Client: The target is a DUF86 domain-containing protein from Campylobacterales.

Target sequence: MSRVIELFLFDVLVAICKIEKTISDFDNSNDLKHNYLAWDSVIREFEIIGEAAKHLLDADILEKDKREIVNFRNVLVHEYFGIDEDEVYEIGKYKLQALKQTIISKIRCIENNLKLELIEDFLEENNYLHFIKIELENLK

Starting minibinder: GLPRVFALLSKFADFVEAMIKENGDVDWDVAAKEMEKVAAKFDGEDKDAIIYLMNYYLRRVRGRIERRKRKREEEEGQ

The two are predicted to dock like this:
Amino acid sequence: MSRVIELFLFDVLVAICKIEKTISDFDNSNDLKHNYLAWDSVIREFEIIGEAAKHLLDADILEKDKREIVNFRNVLVHEYFGIDEDEVYEIGKYKLQALKQTIISKIRCIENNLKLELIEDFLEENNYLHFIKIELENLK
Amino acid sequence: GLPRVFALLSKFADFVEAMIKENGDVDWDVAAKEMEKVAAKFDGEDKDAIIYLMNYYLRRVRGRIERRKRKREEEEGQ
């Protein structure tokens, strides 16, 4: 697996963590959508996941028929026809955990020296986000 | 095809990482010329793909180098 493709795994992990953190403050899709900062953040992070996952699928790192990938792709379709806030909330709140675990398992398969180098790079980039640092430290 | 794209992408990344290992930095003119040489080996969608991926990687590299330069300057300025 090339160093460049493995960076996308970390992009997905960080984005999932940001969505989880943001959505945890909201009890329903309407409250999320009506907080424009939270809503725009969640949508942006879904876009980041979509782009990274495309490259991971192209590299055969992710499998397109797995449930966690199918669930995520529903959000990508809505980007062309409008955004369904109930689906965004449902996926962000309840369905990203399976994708997160798949991503973590793929990161753990990276050769150890490269894995630690990439973890350190992402720790440096995200040094202001304690909840991200915890997730990255747990990969060591 | 995609397998060849990923193989040459990996070699491009190795080229850039070797420069960092030797010099602690990237000569961006040299990196740009190597990217042009790699891209010239492809046509159509494969060319678009490898150009995107090499640029993605170089953006990551630039961020890494810049953060490390700022950290060194902060430590020396104390």
């Amino acid at each position: 697996m090339s160093r460049v493709i493995e960076l996308f795994l970390f992009d997905v992990l960080v984005a999932i963590c940001k969505i989880e953190k943001t959505i945890s403050d909201f009890d329903n899709s309407n409250d999320l959508k009506h907080n424009y900062l939270a809503w725009d953040s969640v949508i942006r992070e879904f876009e980041i996941i979509g782009e990274a996952a495309k490259h991971l699928l192209d590299a055969d790192i992710l499998e397109k028929d797995k449930r966690e990938i199918v669930n995520f792709r529903n959000v990508l379709v809505h980007e062309y026809f409008g955004i369904d806030e109930d689906e965004v909330y449902e996926i962000g709140k309840y369905k990203l955990q399976a994708l997160k675990q798949t991503i973590i398992s793929k990161i753990r398969c990276i050769e150890n020296n490269l894995k630690l180098e990439l973890i350190e790079d992402f720790l440096e980039e995200n040094n202001y986000l304690h909840f991200i640092k915890i997730e990255l430290e747990n990969l060591k | 095809g995609l397998p060849r794209v990923f193989a040459l992408l990996s070699k491009f990344a190795d080229f850039v990482e070797a420069m960092i290992k030797e010099n602690g930095d990237v000569d961006w003119d040299v990196a740009a010329k190597e990217m042009e040489k790699v891209a010239a080996k492809f046509d159509g969608e494969d060319k678009d793909a490898i150009i995107y991926l090499m640029n993605y990687y170089l953006r990551r590299v630039r961020g890494r180098i810049e953060r490390r330069k700022r950290k060194r300057e902060e430590e020396e300025g104390q």

Consultant: All structures and binding effects here are computed predictions, not measurements.

Client: In the first trial, how does Y52N+R67A stack up against the starting binder?

Consultant: Behind it in predicted binding. On binder helix 3, Y52 hydrogen-bonds to target E51 and rests against H55, while R67 forms a salt bridge with target D121. The shorter replacements only graze the target, probably lacking the reach. The starting binder remains the parent sequence.

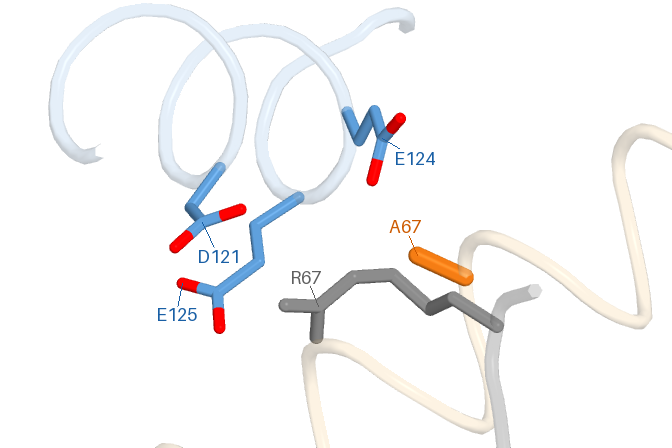
R67A near target D121, E124 and E125, with the old side chain gray, the new one orange and target residues blue. Only one of the repeated predictions is pictured each time, with dashes for its possible hydrogen bonds; the text goes by what most predictions agree on, which may be fewer bonds.

Client: Does R60I+R68M impair binding?

Consultant: Yes, severely, in the prediction. Binder R60 lies against target L7 and F122 and pairs with D121 and E125; binder R68 pairs with target E124. The variant cannot be placed reliably, plausibly because hydrophobic replacements leave this acidic patch short of positive partners.

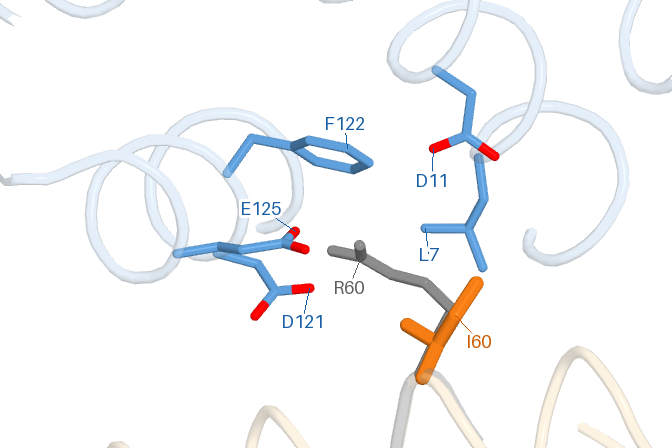
R60I, overlaid on the parent's pose, with target L7, D11, D121, F122 and E125.

Client: Up, down or flat: binding after R60I+R68H?

Consultant: Far down, as modelled, with no dependable pose. The same arginines are removed, and histidine, shorter and mostly neutral, apparently cannot rescue the combination either.

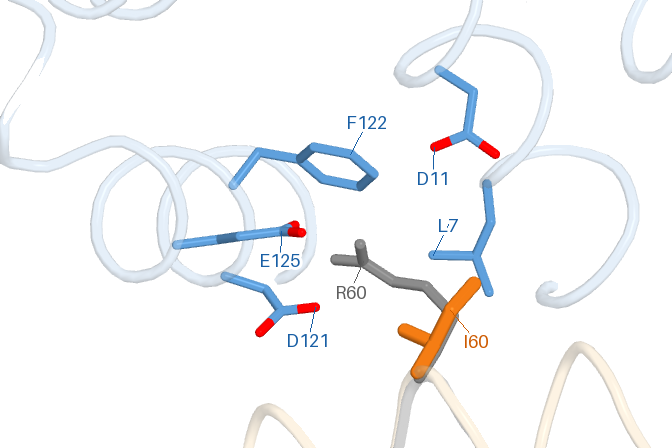
R60I on the parent's pose, beside target L7, D11, D121, F122 and E125.

Client: Briefly, how does E17L+L53G change binding?

Consultant: It sharply erodes predicted binding, leaving the pose uncertain. In the parent sequence, E17 on helix 1 forms a salt bridge with target R3, and L53 nestles against target F8 and H55. Leucine removes the charge, while glycine may leave a cavity and loosen the helix.

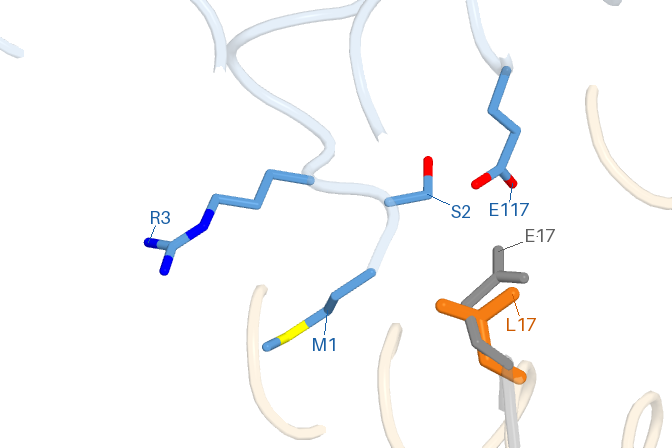
E17L with target M1, S2, R3 and E117.

Client: Tell me what E17R+Y52F+Y57L does to affinity.

Consultant: It greatly lowers expected affinity, and no convincing complex emerges. Arginine puts positive charge near target R3, phenylalanine lacks the hydroxyl that bonds to target E51, and leucine replaces a ring covering target R3 and V4. Any of these could contribute.

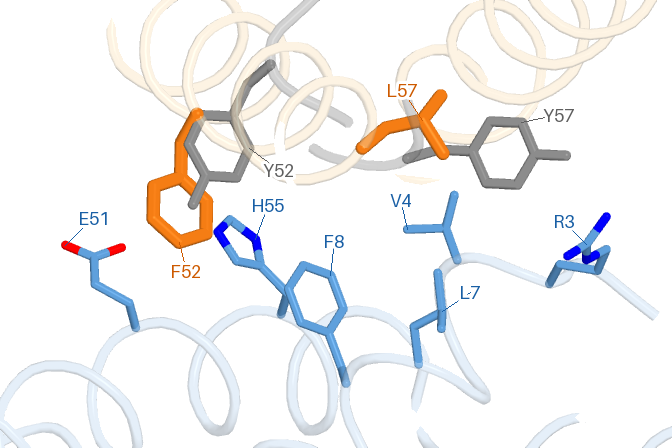
Y52F+Y57L with target R3, V4, L7, F8, E51 and H55.

Client: I only have budget for variants that improve binding. Does F6I+A13N qualify?

Consultant: It doesn't; computed binding falls steeply. Binder F6 sits against target I5, D58 and A59, and binder A13 just brushes target V4. Branched isoleucine and a larger, polar asparagine may fit poorly there, though the variant's placement is too uncertain to tell.

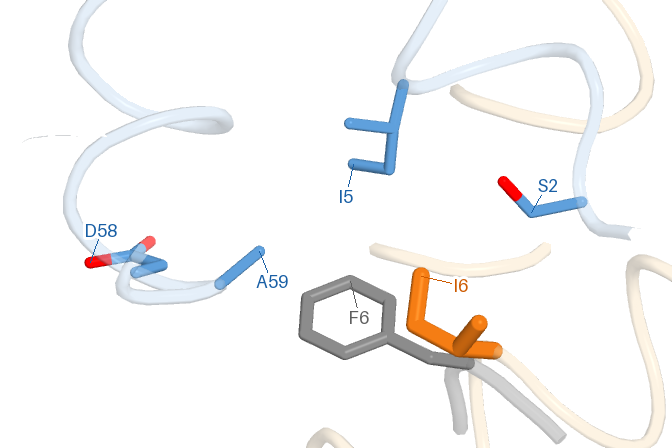
F6I with target S2, I5, D58 and A59.

Client: How does F6Y+M35Y+A49Y compare with the parent sequence?

Consultant: Far ahead in predicted binding, so it becomes the parent sequence. Binder A49 has no steady contact, whereas Y49 leans on target H55 and hydrogen-bonds to it. Binder Y52 gains a bond to that histidine too, and L53 shifts from it toward target I5. Binder Y6 keeps target I5 and A59, while Y35 on helix 2 makes no lasting contact. The bonding around the histidine is a plausible cause, but no substitution is isolated.

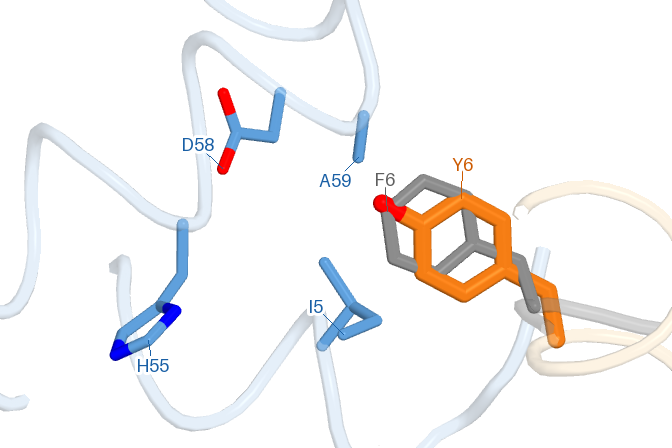
F6Y with target I5, H55, D58 and A59.

Client: Does N55D+R70K impair binding?

Consultant: No, it improves modelled binding, and both substitutions carry forward. Neither helix 3 position steadily contacts the target before or after, so the contacts don't explain the gain.

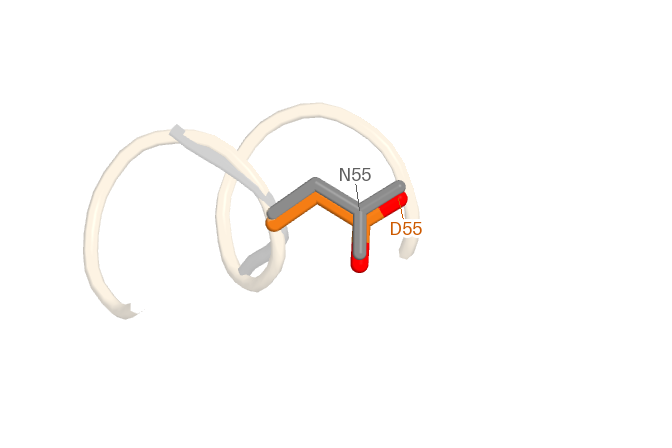
N55D, with no target residue close enough to draw.

Client: Is binding up, down or flat after A13L+R64Y?

Consultant: Predicted to be far down, without a trustworthy pose. Binder A13 now sits against target R3, where leucine may be too bulky. Binder R64 lies against target D121, so tyrosine may sacrifice attraction to the acidic patch, even while relieving repulsion from target R3.

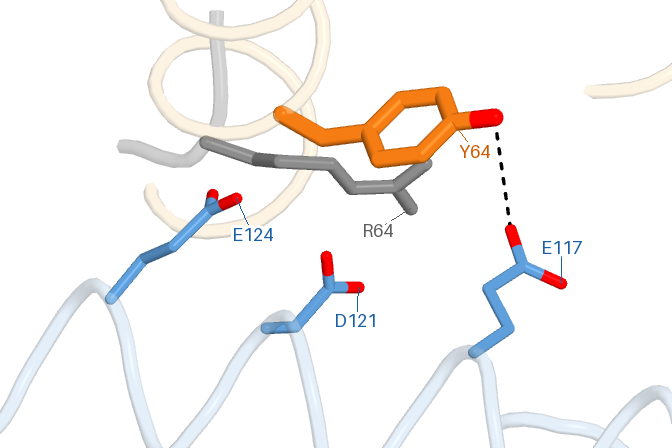
R64Y with target E117, D121 and E124.

Client: How does Y6F+K47R change binding?

Consultant: It erodes computed binding. In the current parent sequence, Y6 hydrogen-bonds to the backbone of target D58 and A59. Phenylalanine occupies the same spot without those bonds, and binder L9 and L53 lose touch with target I5. Binder position 47 has no steady contact either way, making the missing hydroxyl the likelier cause, though unproven.

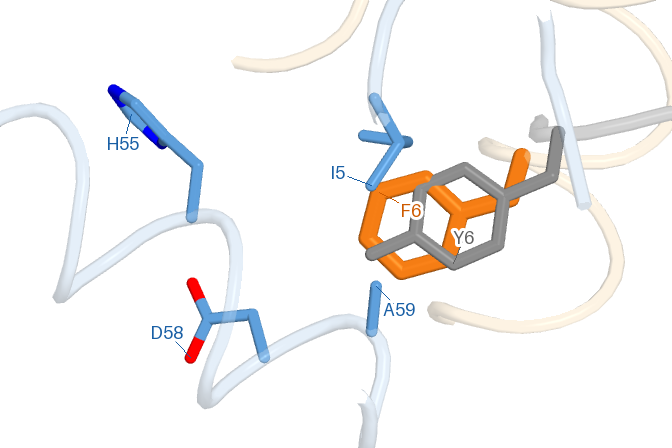
Y6F with target I5, H55, D58 and A59.

Client: What does F15A+I65V do to affinity?

Consultant: It raises predicted affinity, and both substitutions join the parent sequence. These positions, on helices 1 and 3, hold no steady target contact in either form. Binder R68 newly settles against target E124, which may reflect an indirect adjustment, but the cause is unclear.

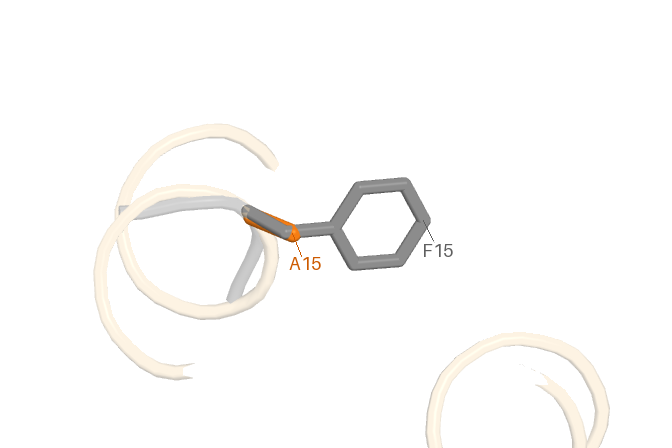
F15A, with no target residue near enough to show.

Client: Does S10H+E17L+Y49F earn a place in my budget?

Consultant: It doesn't; expected binding drops sharply. Binder H10 gains a hydrogen bond to the backbone of target M1. However, binder L17 cannot form the salt bridge with target R3, and F49 loses the bond to target H55, scarcely reaching it. Those losses seem to dominate, even though binder D14 now pairs with target R3.

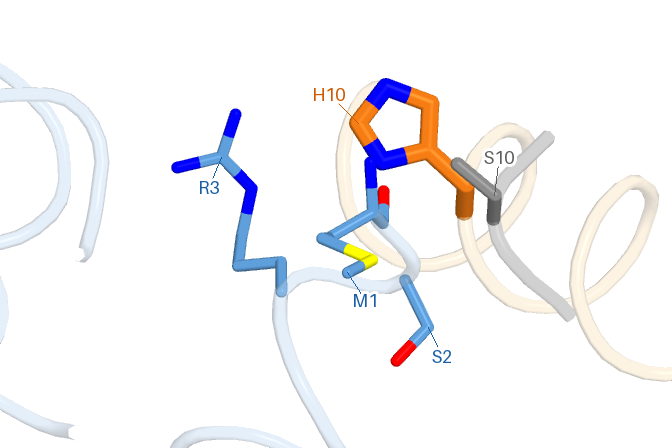
S10H with target M1, S2 and R3.

Client: How does L9F+R64A stack up against the parent sequence?

Consultant: Far behind in the prediction, with no settled pose. Binder L9 fits against target S2 and V4, where a rigid ring may crowd the interface. Alanine also strips away the binder side chain that lies along target D121.

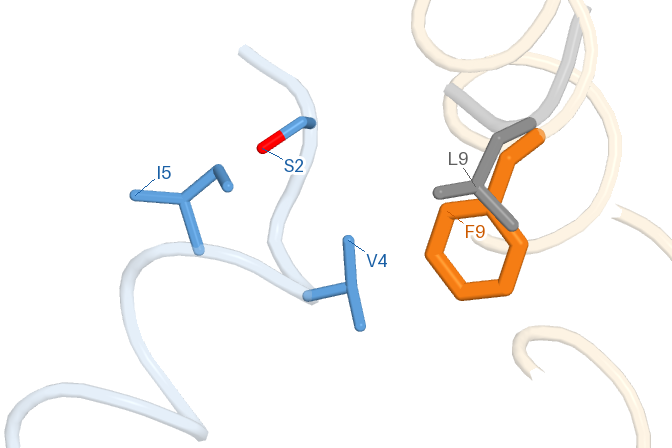
L9F with target S2, V4 and I5.

Client: Does E17R+Y52L+R67L impair binding?

Consultant: Yes, modelled binding suffers badly. Binder R17 finds a salt bridge with target E117 but faces the like charge of target R3. Binder L52 loses the hydrogen bonds to target E51 and H55, and L67 loses the bridge to target D121. The new pairing apparently cannot compensate.

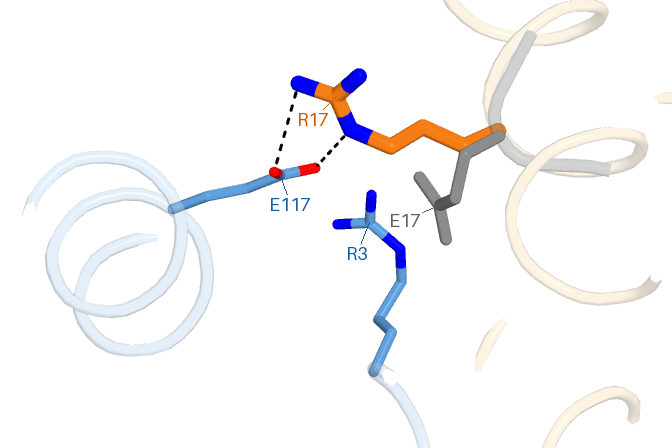
E17R with target R3 and E117.

Client: Up, down or flat after Y6F+A13L+R68E?

Consultant: Steeply down in predicted binding, with the new contacts uncertain. The binder loses the hydroxyl that bonds to the backbone of target A59, adds bulk beside target R3, and puts an acid where arginine paired with target E124. Each could plausibly hurt.

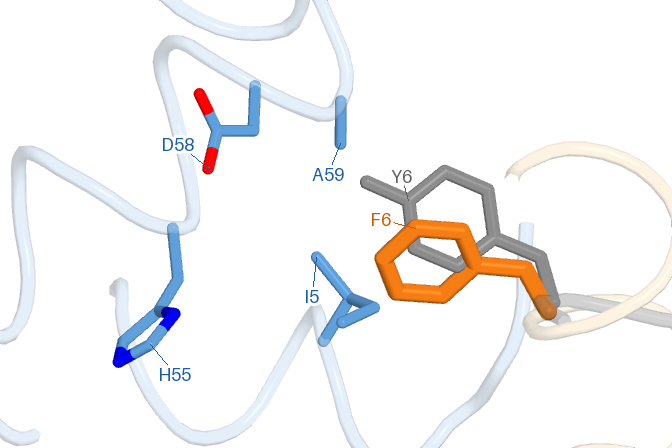
Y6F, overlaid on the parent's pose, with target I5, H55, D58 and A59.

Client: Explain briefly how A13F+E17Q changes binding.

Consultant: It heavily erodes computed binding. Binder F13 reaches target R3, V4 and L114, while Q17 trades the salt bridge with target R3 for a hydrogen bond to target E117. Binder R60 and R67 both lose their bridges to target D121, suggesting that extra contact on helix 1 can disturb helix 3.

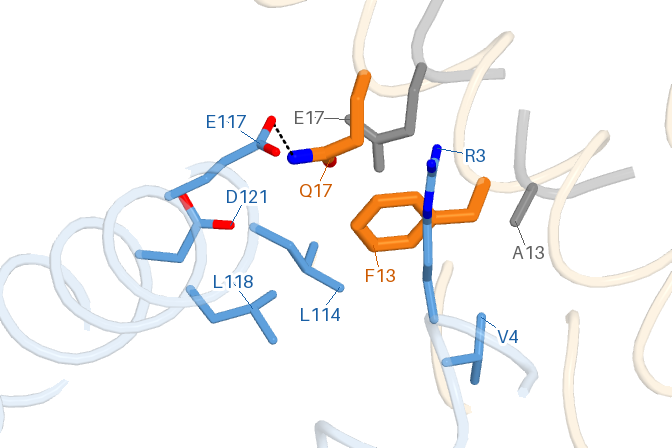
A13F+E17Q with target R3, V4, L114, E117, L118 and D121.

Client: Tell me what Y49L+Y52H+R67E does to affinity.

Consultant: It lowers predicted affinity substantially. Binder H52 preserves the hydrogen bonds to target E51 and H55, but L49 only skims that histidine. Binder E67 loses steady contact, probably repelled by target D121 and E125.

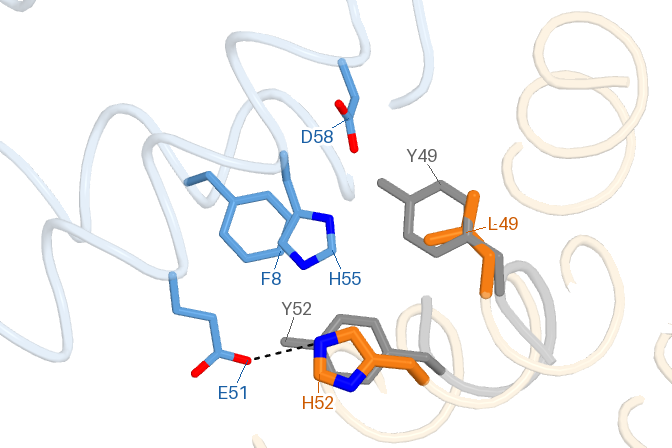
Y49L+Y52H with target F8, E51, H55 and D58.

Client: Does Y57M+R60H qualify for my budget?

Consultant: It doesn't; modelled binding plunges, and no reliable arrangement appears. Methionine replaces the ring against target V4. Histidine probably lacks both the length to lie along target L7 and F122 and the charge to hold D121 and E125.

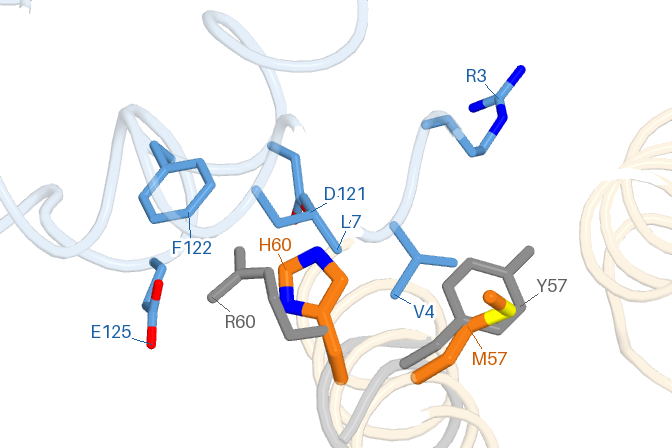
Y57M+R60H, overlaid on the parent's pose, with target R3, V4, L7, D121, F122 and E125.

Client: Which design comes out best overall?

Consultant: The one carrying F6Y+F15A+M35Y+A49Y+N55D+I65V+R70K. Its predicted binding is far better than the starting binder's, and its interface is modelled with confidence.

Final sequence: GLPRVYALLSKFADAVEAMIKENGDVDWDVAAKEYEKVAAKFDGEDKDYIIYLMDYYLRRVRGRVERRKKKREEEEGQ

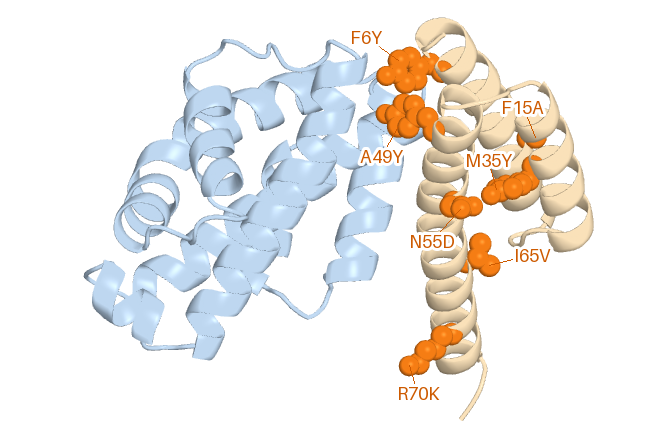
The final complex, with the target pale blue, the binder pale orange and side chains that differ from the start as orange spheres.

Client: What does this target want from a binder?

Consultant: The predictions favor a hydrophobic center flanked by hydrogen bonds and matched charges. Binder L9, L53, Y56 and Y57 cover the patch formed by target V4, I5, L7 and F8. Binder Y56 also bonds to target D11, though no trial varies it.

Around that center, they favor tyrosines, which offer both a ring and a hydroxyl: binder Y6 by the backbone of target A59, Y49 at target H55, and Y52 at target E51 and H55. Long, positive side chains at binder positions 60, 64, 67 and 68 suit target D121, E124 and E125. Near target R3, the preference is for a small residue at binder position 13 and an acid at 17.

They disfavor enlarging binder A13, neutralizing or reversing those charges, and removing the hydrogen-bonding tyrosines. Since every trial combines substitutions, each single-position preference remains an inference.